User: The target is the Legionella UPF0235 protein Loa_00569: MNKPPWLKVYPHYVTLQIKVKPGSKENQISIESSGQQLLLSLQAAACEGKANKMLIKYLAKRLRVQQKDILIQIGKESRNKVIRILTEDRNQEQIVEWLMTNIAIK
The starting nanobody is: QLQLVESGGGLVQAGGSMRLSCAASGSIINKSMGWHRQAPGKQRELVAAIYLEDINYDDSVKGRFTISRDNTKNTVYLQMNSLKVEDTAVYYCARVILRGGDAYWYWGQGTQVTVSS

The predicted pose of the binder on its target:
Amino acid sequence: MNKPPWLKVYPHYVTLQIKVKPGSKENQISIESSGQQLLLSLQAAACEGKANKMLIKYLAKRLRVQQKDILIQIGKESRNKVIRILTEDRNQEQIVEWLMTNIAIK
Amino acid sequence: QLQLVESGGGLVQAGGSMRLSCAASGSIINKSMGWHRQAPGKQRELVAAIYLEDINYDDSVKGRFTISRDNTKNTVYLQMNSLKVEDTAVYYCARVILRGGDAYWYWGQGTQVTVSS
Repeated sequence: MNKPPWLKVYPHYVTLQIKVKPGSKENQISIESSGQQLLLSLQAAACEGKANKMLIKYLAKRLRVQQKDILIQIGKESRNKVIRILTEDRNQEQIVEWLMTNIAIK
Repeated sequence: QLQLVESGGGLVQAGGSMRLSCAASGSIINKSMGWHRQAPGKQRELVAAIYLEDINYDDSVKGRFTISRDNTKNTVYLQMNSLKVEDTAVYYCARVILRGGDAYWYWGQGTQVTVSS
């Protein structure tokens, strides 16, 4: 059964389990080698909250959601994060379908 | 209820081409569709996926395989060119579904592709 453990769907939001790799050459989203988390490679440095701001901006762009709808629910000071994306009925399905098509391959 | 029926598999020589088809029992509009494959002794892997205008391929098939869809026929295709022995596998049509707070790839019955040297 090909069920991504890093994605959960709730009535008004989805959550993503993410590991952040700061200081990367390019911003990228992929699946971490264990398959348990997304790997978010970010150009920003680990300190000063720069990685968190870049994470929110990058995810908002890729998922076509507003930055205000992306919250770091757990792990603001950690590489391992739980991200909450606030959703409405219509865009929740589109977010899930996009993630499954564009990310779950890797 | 949901049915995905693959066809078009068979035996082909290395370097050859083959086109797989997947007939879906319902509308595929605004749905993620894909192809997975499973070679003997290996885990099932996603090969190609399509959602709206977004298309993604596994690196091992980029430039050789093309996924496409015909929404009016509820059909997904996989054009496989420059086939290699390593492409030998059962190929499954797949569609994303949501159940119980989780997202899944739901698979059809599969069609065997065998590439001989």
Where does it sit?

Reply: CDR1 and CDR2 meet the target helix carrying Glu93, Glu97, Trp98 and Thr101, with CDR2 extending to the tail at Ile105. CDR3 covers target Val96 and Met100 and reaches the N-terminal stretch from Met1 to Val9. All structures and binding effects here are computed predictions, not measurements. Numbering is sequential along each chain, with no antibody scheme.

User: What does A103V/W105Q do?

Reply: Binder Ala103 and Trp105 both rest on target Met100, and Trp105 shares a backbone hydrogen bond with target Asn2. Predicted affinity is far lower. No reliable pose emerges, so the contacts cannot explain the drop or separate the edits.

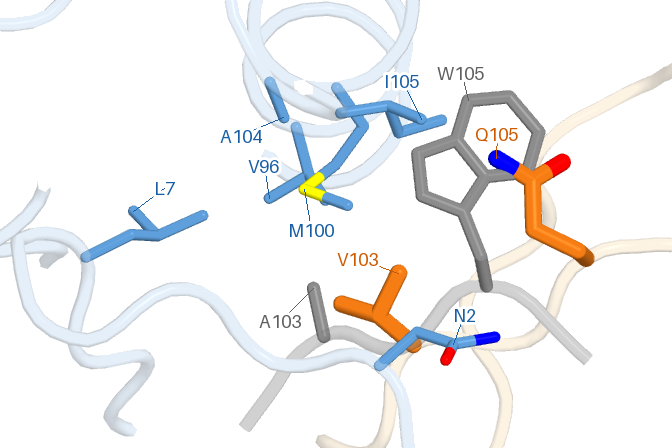
A103V/W105Q near target Asn2 and Met100, with old side chains gray, new ones orange and target residues blue. Dashes in these pictures mark polar contacts in a single prediction; some don't hold up in repeat predictions, and the text doesn't count them.

User: And S32A/G101Y?

Reply: In CDR1, Ser32 hydrogen-bonds to target Glu97 and Thr101; in CDR3, Gly101 pairs backbones with target Val9. The modelled interface improves, making this variant the current lead. Ala32 gives up the hydroxyl's bonds but keeps its backbone bond to Glu97, while Tyr101 keeps the pairing and adds contact with target Tyr10. That aromatic packing may help, though neither edit is isolated.

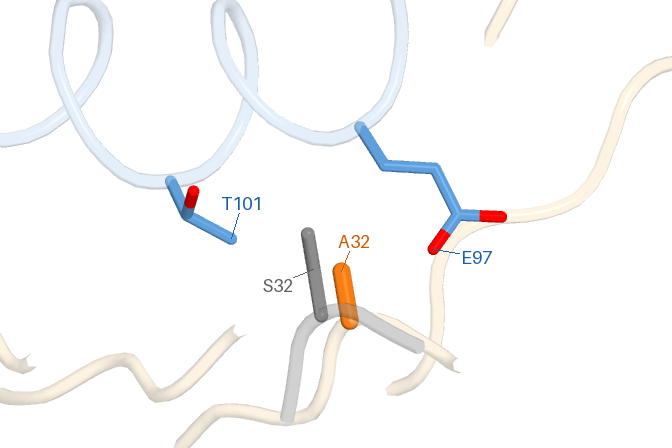
S32A beside target Glu97 and Thr101.

User: What about L98V/W105Q?

Reply: Binder Leu98 lies against target Val9 and Val96, and Trp105 against target Asn2, Met100 and Thr101. The modelled interface deteriorates sharply, with no dependable pose. Both variants containing W105Q fare this way, which suggests that the large ring matters without proving it.

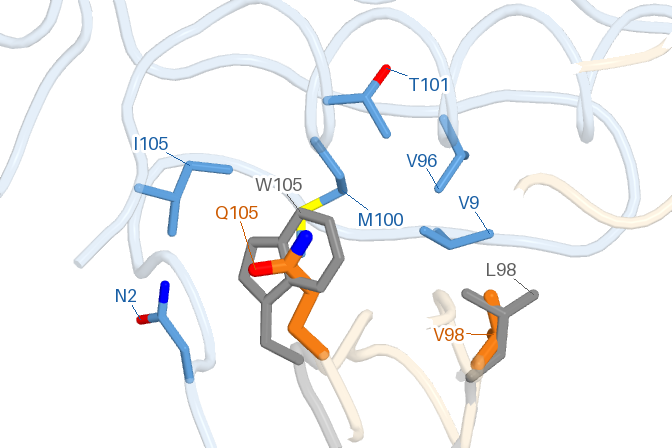
L98V/W105Q near target Asn2, Val9, Val96 and Met100.

User: How does V96F fare?

Reply: The binder's own Val96, in CDR3, touches target Met100. Predicted affinity is lower. Phenylalanine also reaches target Val96 and Glu97, but binder Tyr101 loses its backbone bond and Asp102 its salt bridge to target Lys8. The added bulk may displace the loop.

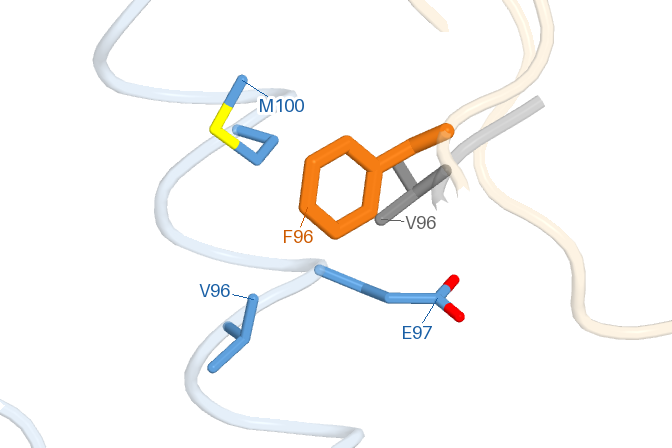
V96F beside target Val96, Glu97 and Met100.

User: And A49F?

Reply: Ala49 in CDR2 sits against target Thr101. This variant has much lower predicted affinity. The ring adds contact with target Glu97, but binder Tyr51 leaves target Trp98 and Thr101, and binder Asp54 loses its hydrogen bond to Trp98. The ring probably wedges CDR2 away from the helix.

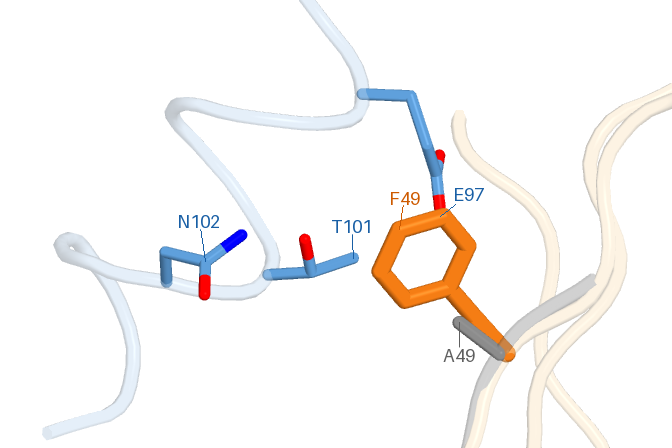
A49F near target Glu97, Thr101 and Asn102, with the old binder laid onto the new pose.

User: What happens with N56Q/Y57F?

Reply: In CDR2, Asn56 hydrogen-bonds to target Asn102, and Tyr57 only grazes target Ile105. Predicted affinity is essentially unchanged, so the current lead stays. Gln56 keeps the bond and touches target Thr101, while Phe57 remains peripheral. Both edits seem to preserve the relevant chemistry.

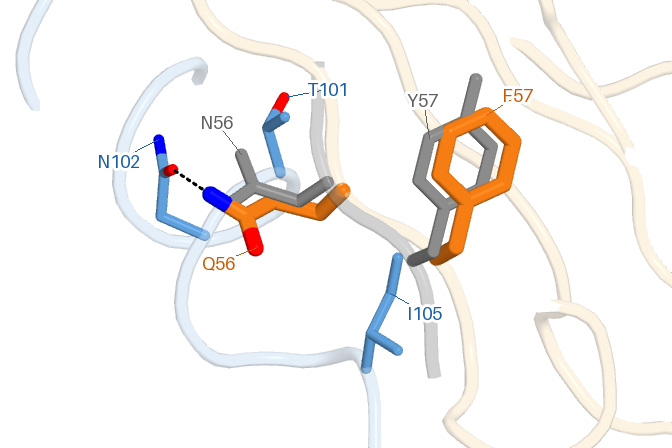
N56Q/Y57F beside target Thr101, Asn102 and Ile105.

User: And D58K/D102E?

Reply: Asp58 in CDR2 hardly reaches target Ile105 and Lys106; Asp102 in CDR3 forms salt bridges with target Lys3 and Lys8. Predicted affinity is higher, and both edits carry forward. Lys58 hydrogen-bonds to the backbone of target Lys106, while Glu102 keeps only the Lys3 bridge. Binder Tyr101 trades its backbone bond for packing against target Val9 and Pro11. Lysine's long reach may secure the target's tail, though the pair leaves the credit open.

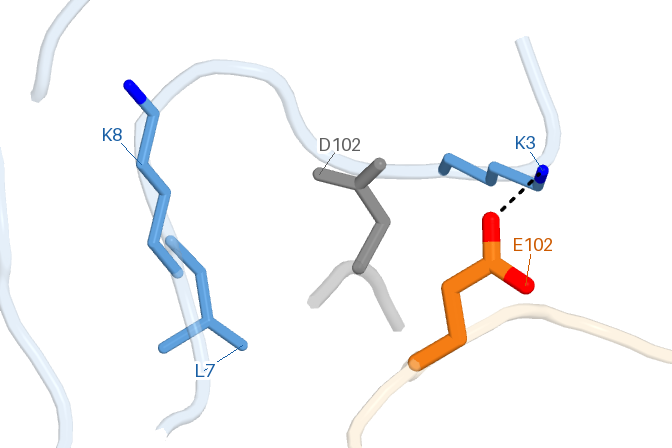
D102E near target Lys3, Leu7 and Lys8.

User: What does K58D/Y101G do?

Reply: Binder Lys58 holds the target's Lys106 backbone, and Tyr101 covers target Val9, Tyr10 and Pro11. Restoring the starting residues makes the modelled interface deteriorate. Both make only faint contact, probably loosening two edges of the site.

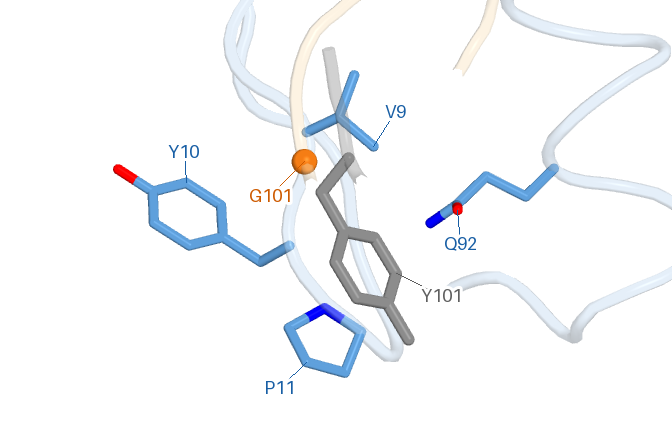
Y101G near target Val9, Tyr10 and Pro11.

User: And V96A?

Reply: Binder Val96 now touches target Glu97 and Met100. With alanine the modelled interface improves, and this becomes the current lead. Ala96 touches only Met100, but binder Lys58 gains target Ile105 and binder Leu98 gains target Val96. Considered alongside V96F, this suggests that a small residue lets the surrounding surface settle closer.

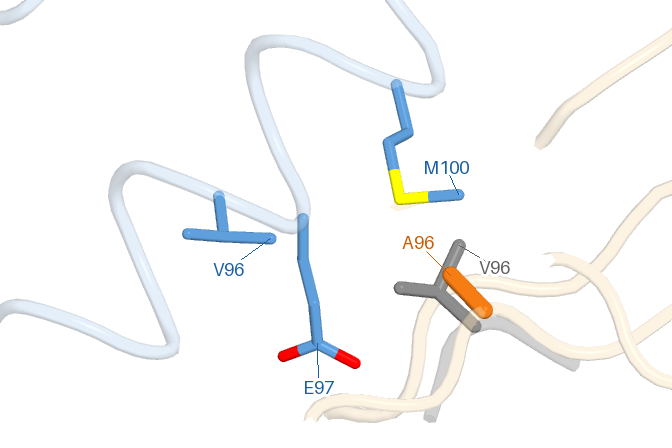
V96A beside target Val96, Glu97 and Met100.

User: How about W105H?

Reply: Binder Trp105 pairs backbones with target Asn2 and leans on target Met100. Predicted affinity falls steeply. Histidine keeps both contacts and adds a hydrogen bond to the Met100 backbone, yet the pose shifts: binder Ala32 leaves target Glu97, and framework Leu46 leaves target Ile105. Tryptophan's broad hydrophobic ring likely sets the docking position, consistent with the glutamine variants.

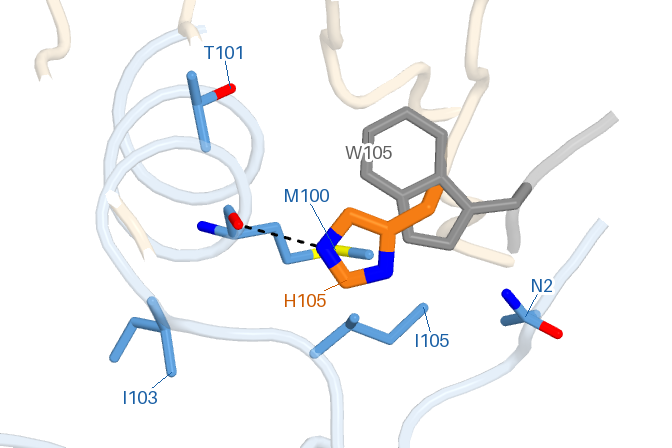
W105H near target Asn2, Met100 and Thr101.

User: What about K58D alone?

Reply: Binder Lys58 touches target Ile105 and bonds to the Lys106 backbone. Predicted affinity is lower. Aspartate contacts target Lys106 without that bond, presumably because its short, acidic side chain cannot donate one.

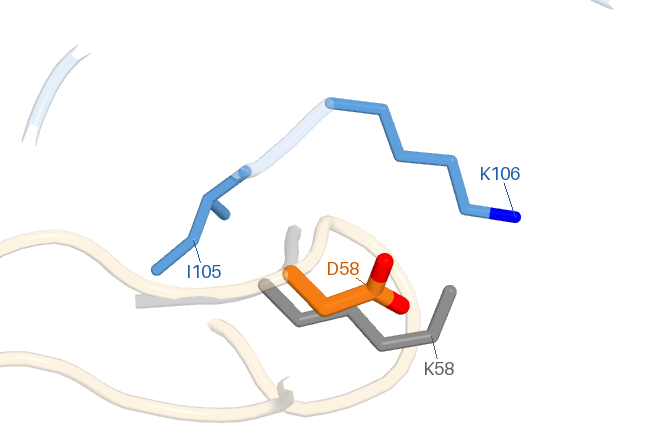
K58D beside target Ile105 and Lys106.

User: And A103V alone?

Reply: Binder Ala103 skims a mostly hydrophobic target patch including Pro4, Leu7, Val9, Val96 and Met100. The modelled interface deteriorates greatly. Valine presses against all of these, while binder Lys58 loses target Ile105. The chemistry looks suitable, so the space may be too tight for a branched side chain.

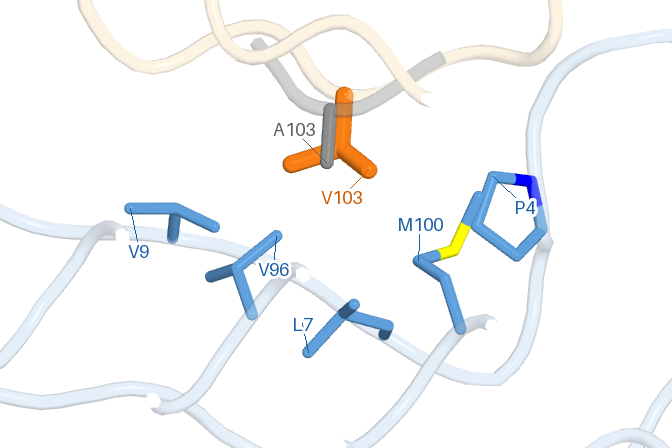
A103V among target Pro4, Leu7, Val9, Val96 and Met100.

User: What comes of A32Y/Y101M?

Reply: Binder Ala32 bonds through its backbone to target Glu97, and Tyr101 spans target Val9 to Pro11. The pair gives far lower predicted affinity. Met101 keeps the same partners. Tyr32 loses the backbone bond and spreads over target Gln94, Glu97, Trp98 and Thr101, while binder Tyr51 loses its helix contacts. The two tyrosines probably compete for space, though methionine may also contribute.

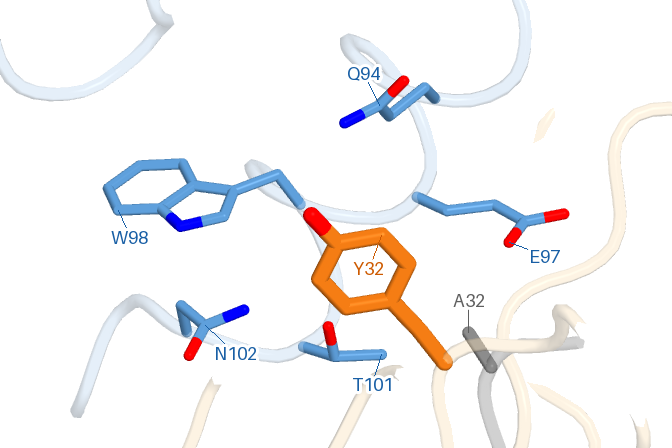
A32Y near target Gln94, Glu97, Trp98 and Thr101.

User: And Y51F/Y101T?

Reply: Tyr51 in CDR2 lies on target Glu97, Trp98 and Thr101, and binder Tyr101 on target Val9 to Pro11. Here the modelled interface deteriorates. Phe51 keeps its partners and adds target Gln94, but the new threonine misses Pro11, and binder Ala32 loses its backbone bond. Either the missing hydroxyl at 51 or the shorter reach at 101 could be responsible.

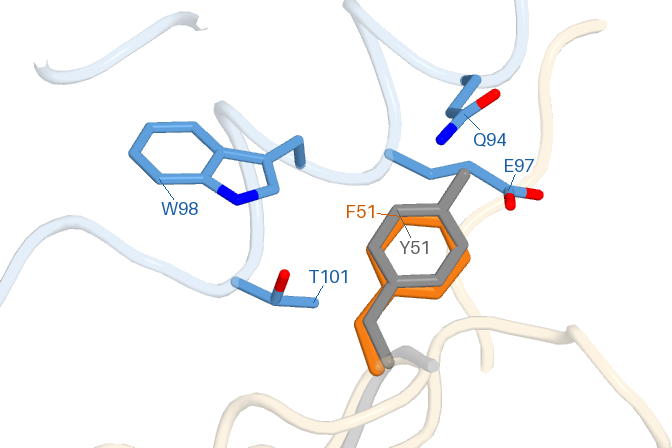
Y51F beside target Gln94, Glu97, Trp98 and Thr101.

User: What does K58D/Y101G do now that Ala96 is present?

Reply: Binder Lys58 engages target Ile105 and Lys106, and Tyr101 still covers target Val9 to Pro11. Predicted affinity is far lower. Both replacements scarcely reach the target, and binder Leu98 loses target Val96. The drop exceeds that of K58D alone, suggesting that the tyrosine makes its own contribution.

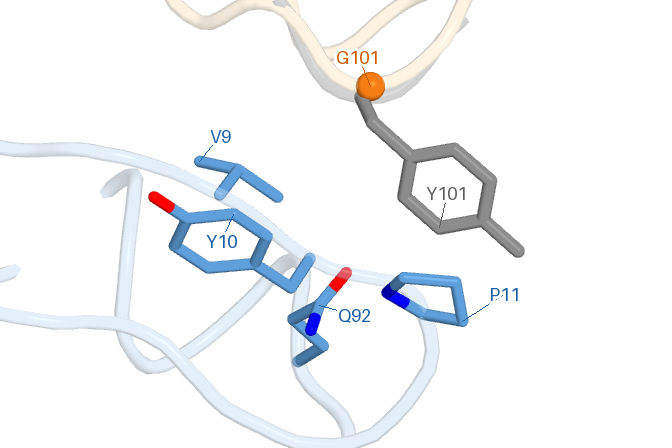
Y101G near target Val9, Tyr10, Pro11 and Gln92.

User: And Y101N?

Reply: Binder Tyr101 lies across target Val9, Tyr10 and Pro11. Asparagine lowers predicted affinity. It merely brushes those residues, and is probably too short and polar to cover them.

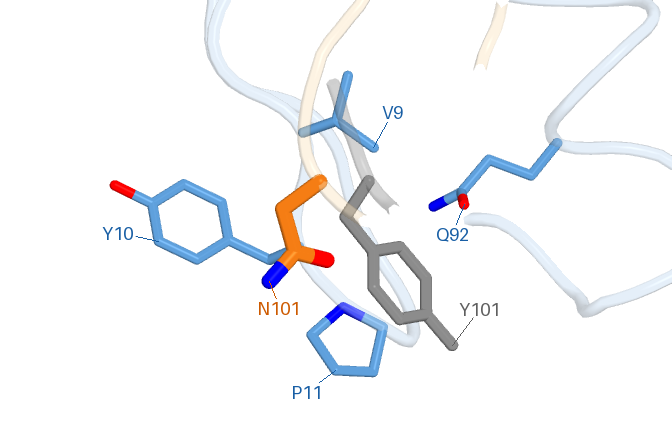
Y101N beside target Val9, Tyr10 and Pro11.

User: Which design comes out best overall?

Reply: The current lead, S32A/D58K/V96A/G101Y/D102E, has a confidently modelled interface and far higher predicted affinity than the start. Its sequence is: QLQLVESGGGLVQAGGSMRLSCAASGSIINKAMGWHRQAPGKQRELVAAIYLEDINYKDSVKGRFTISRDNTKNTVYLQMNSLKVEDTAVYYCARAILRGYEAYWYWGQGTQVTVSS

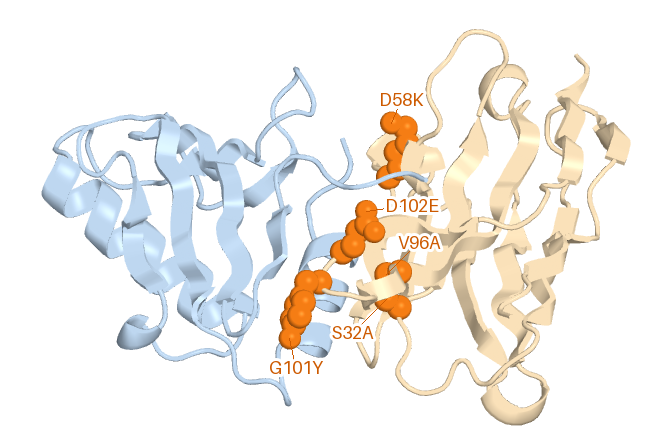
The final complex, with the target pale blue, the binder pale orange and side chains differing from the start as orange spheres.

User: What does this target want from a binder?

Reply: The predictions favor large aromatics at two CDR3 positions: Trp105 against target Met100, and Tyr101 across target Val9 to Pro11. They also favor a long hydrogen-bond donor, Lys58, reaching the target's tail. Binder Tyr51 and Leu98 pack along the helix, while Lys31 and Glu102 form salt bridges with target Glu93 and Lys3, though no variant isolates these four.

Where the binder lies close to the helix, at positions 32, 49, 96 and 103, the predictions favor alanine. They argue against bulk there, and against smaller polar residues at binder positions 101 and 105. A larger side chain can gain contacts of its own while costing the rest of the interface more.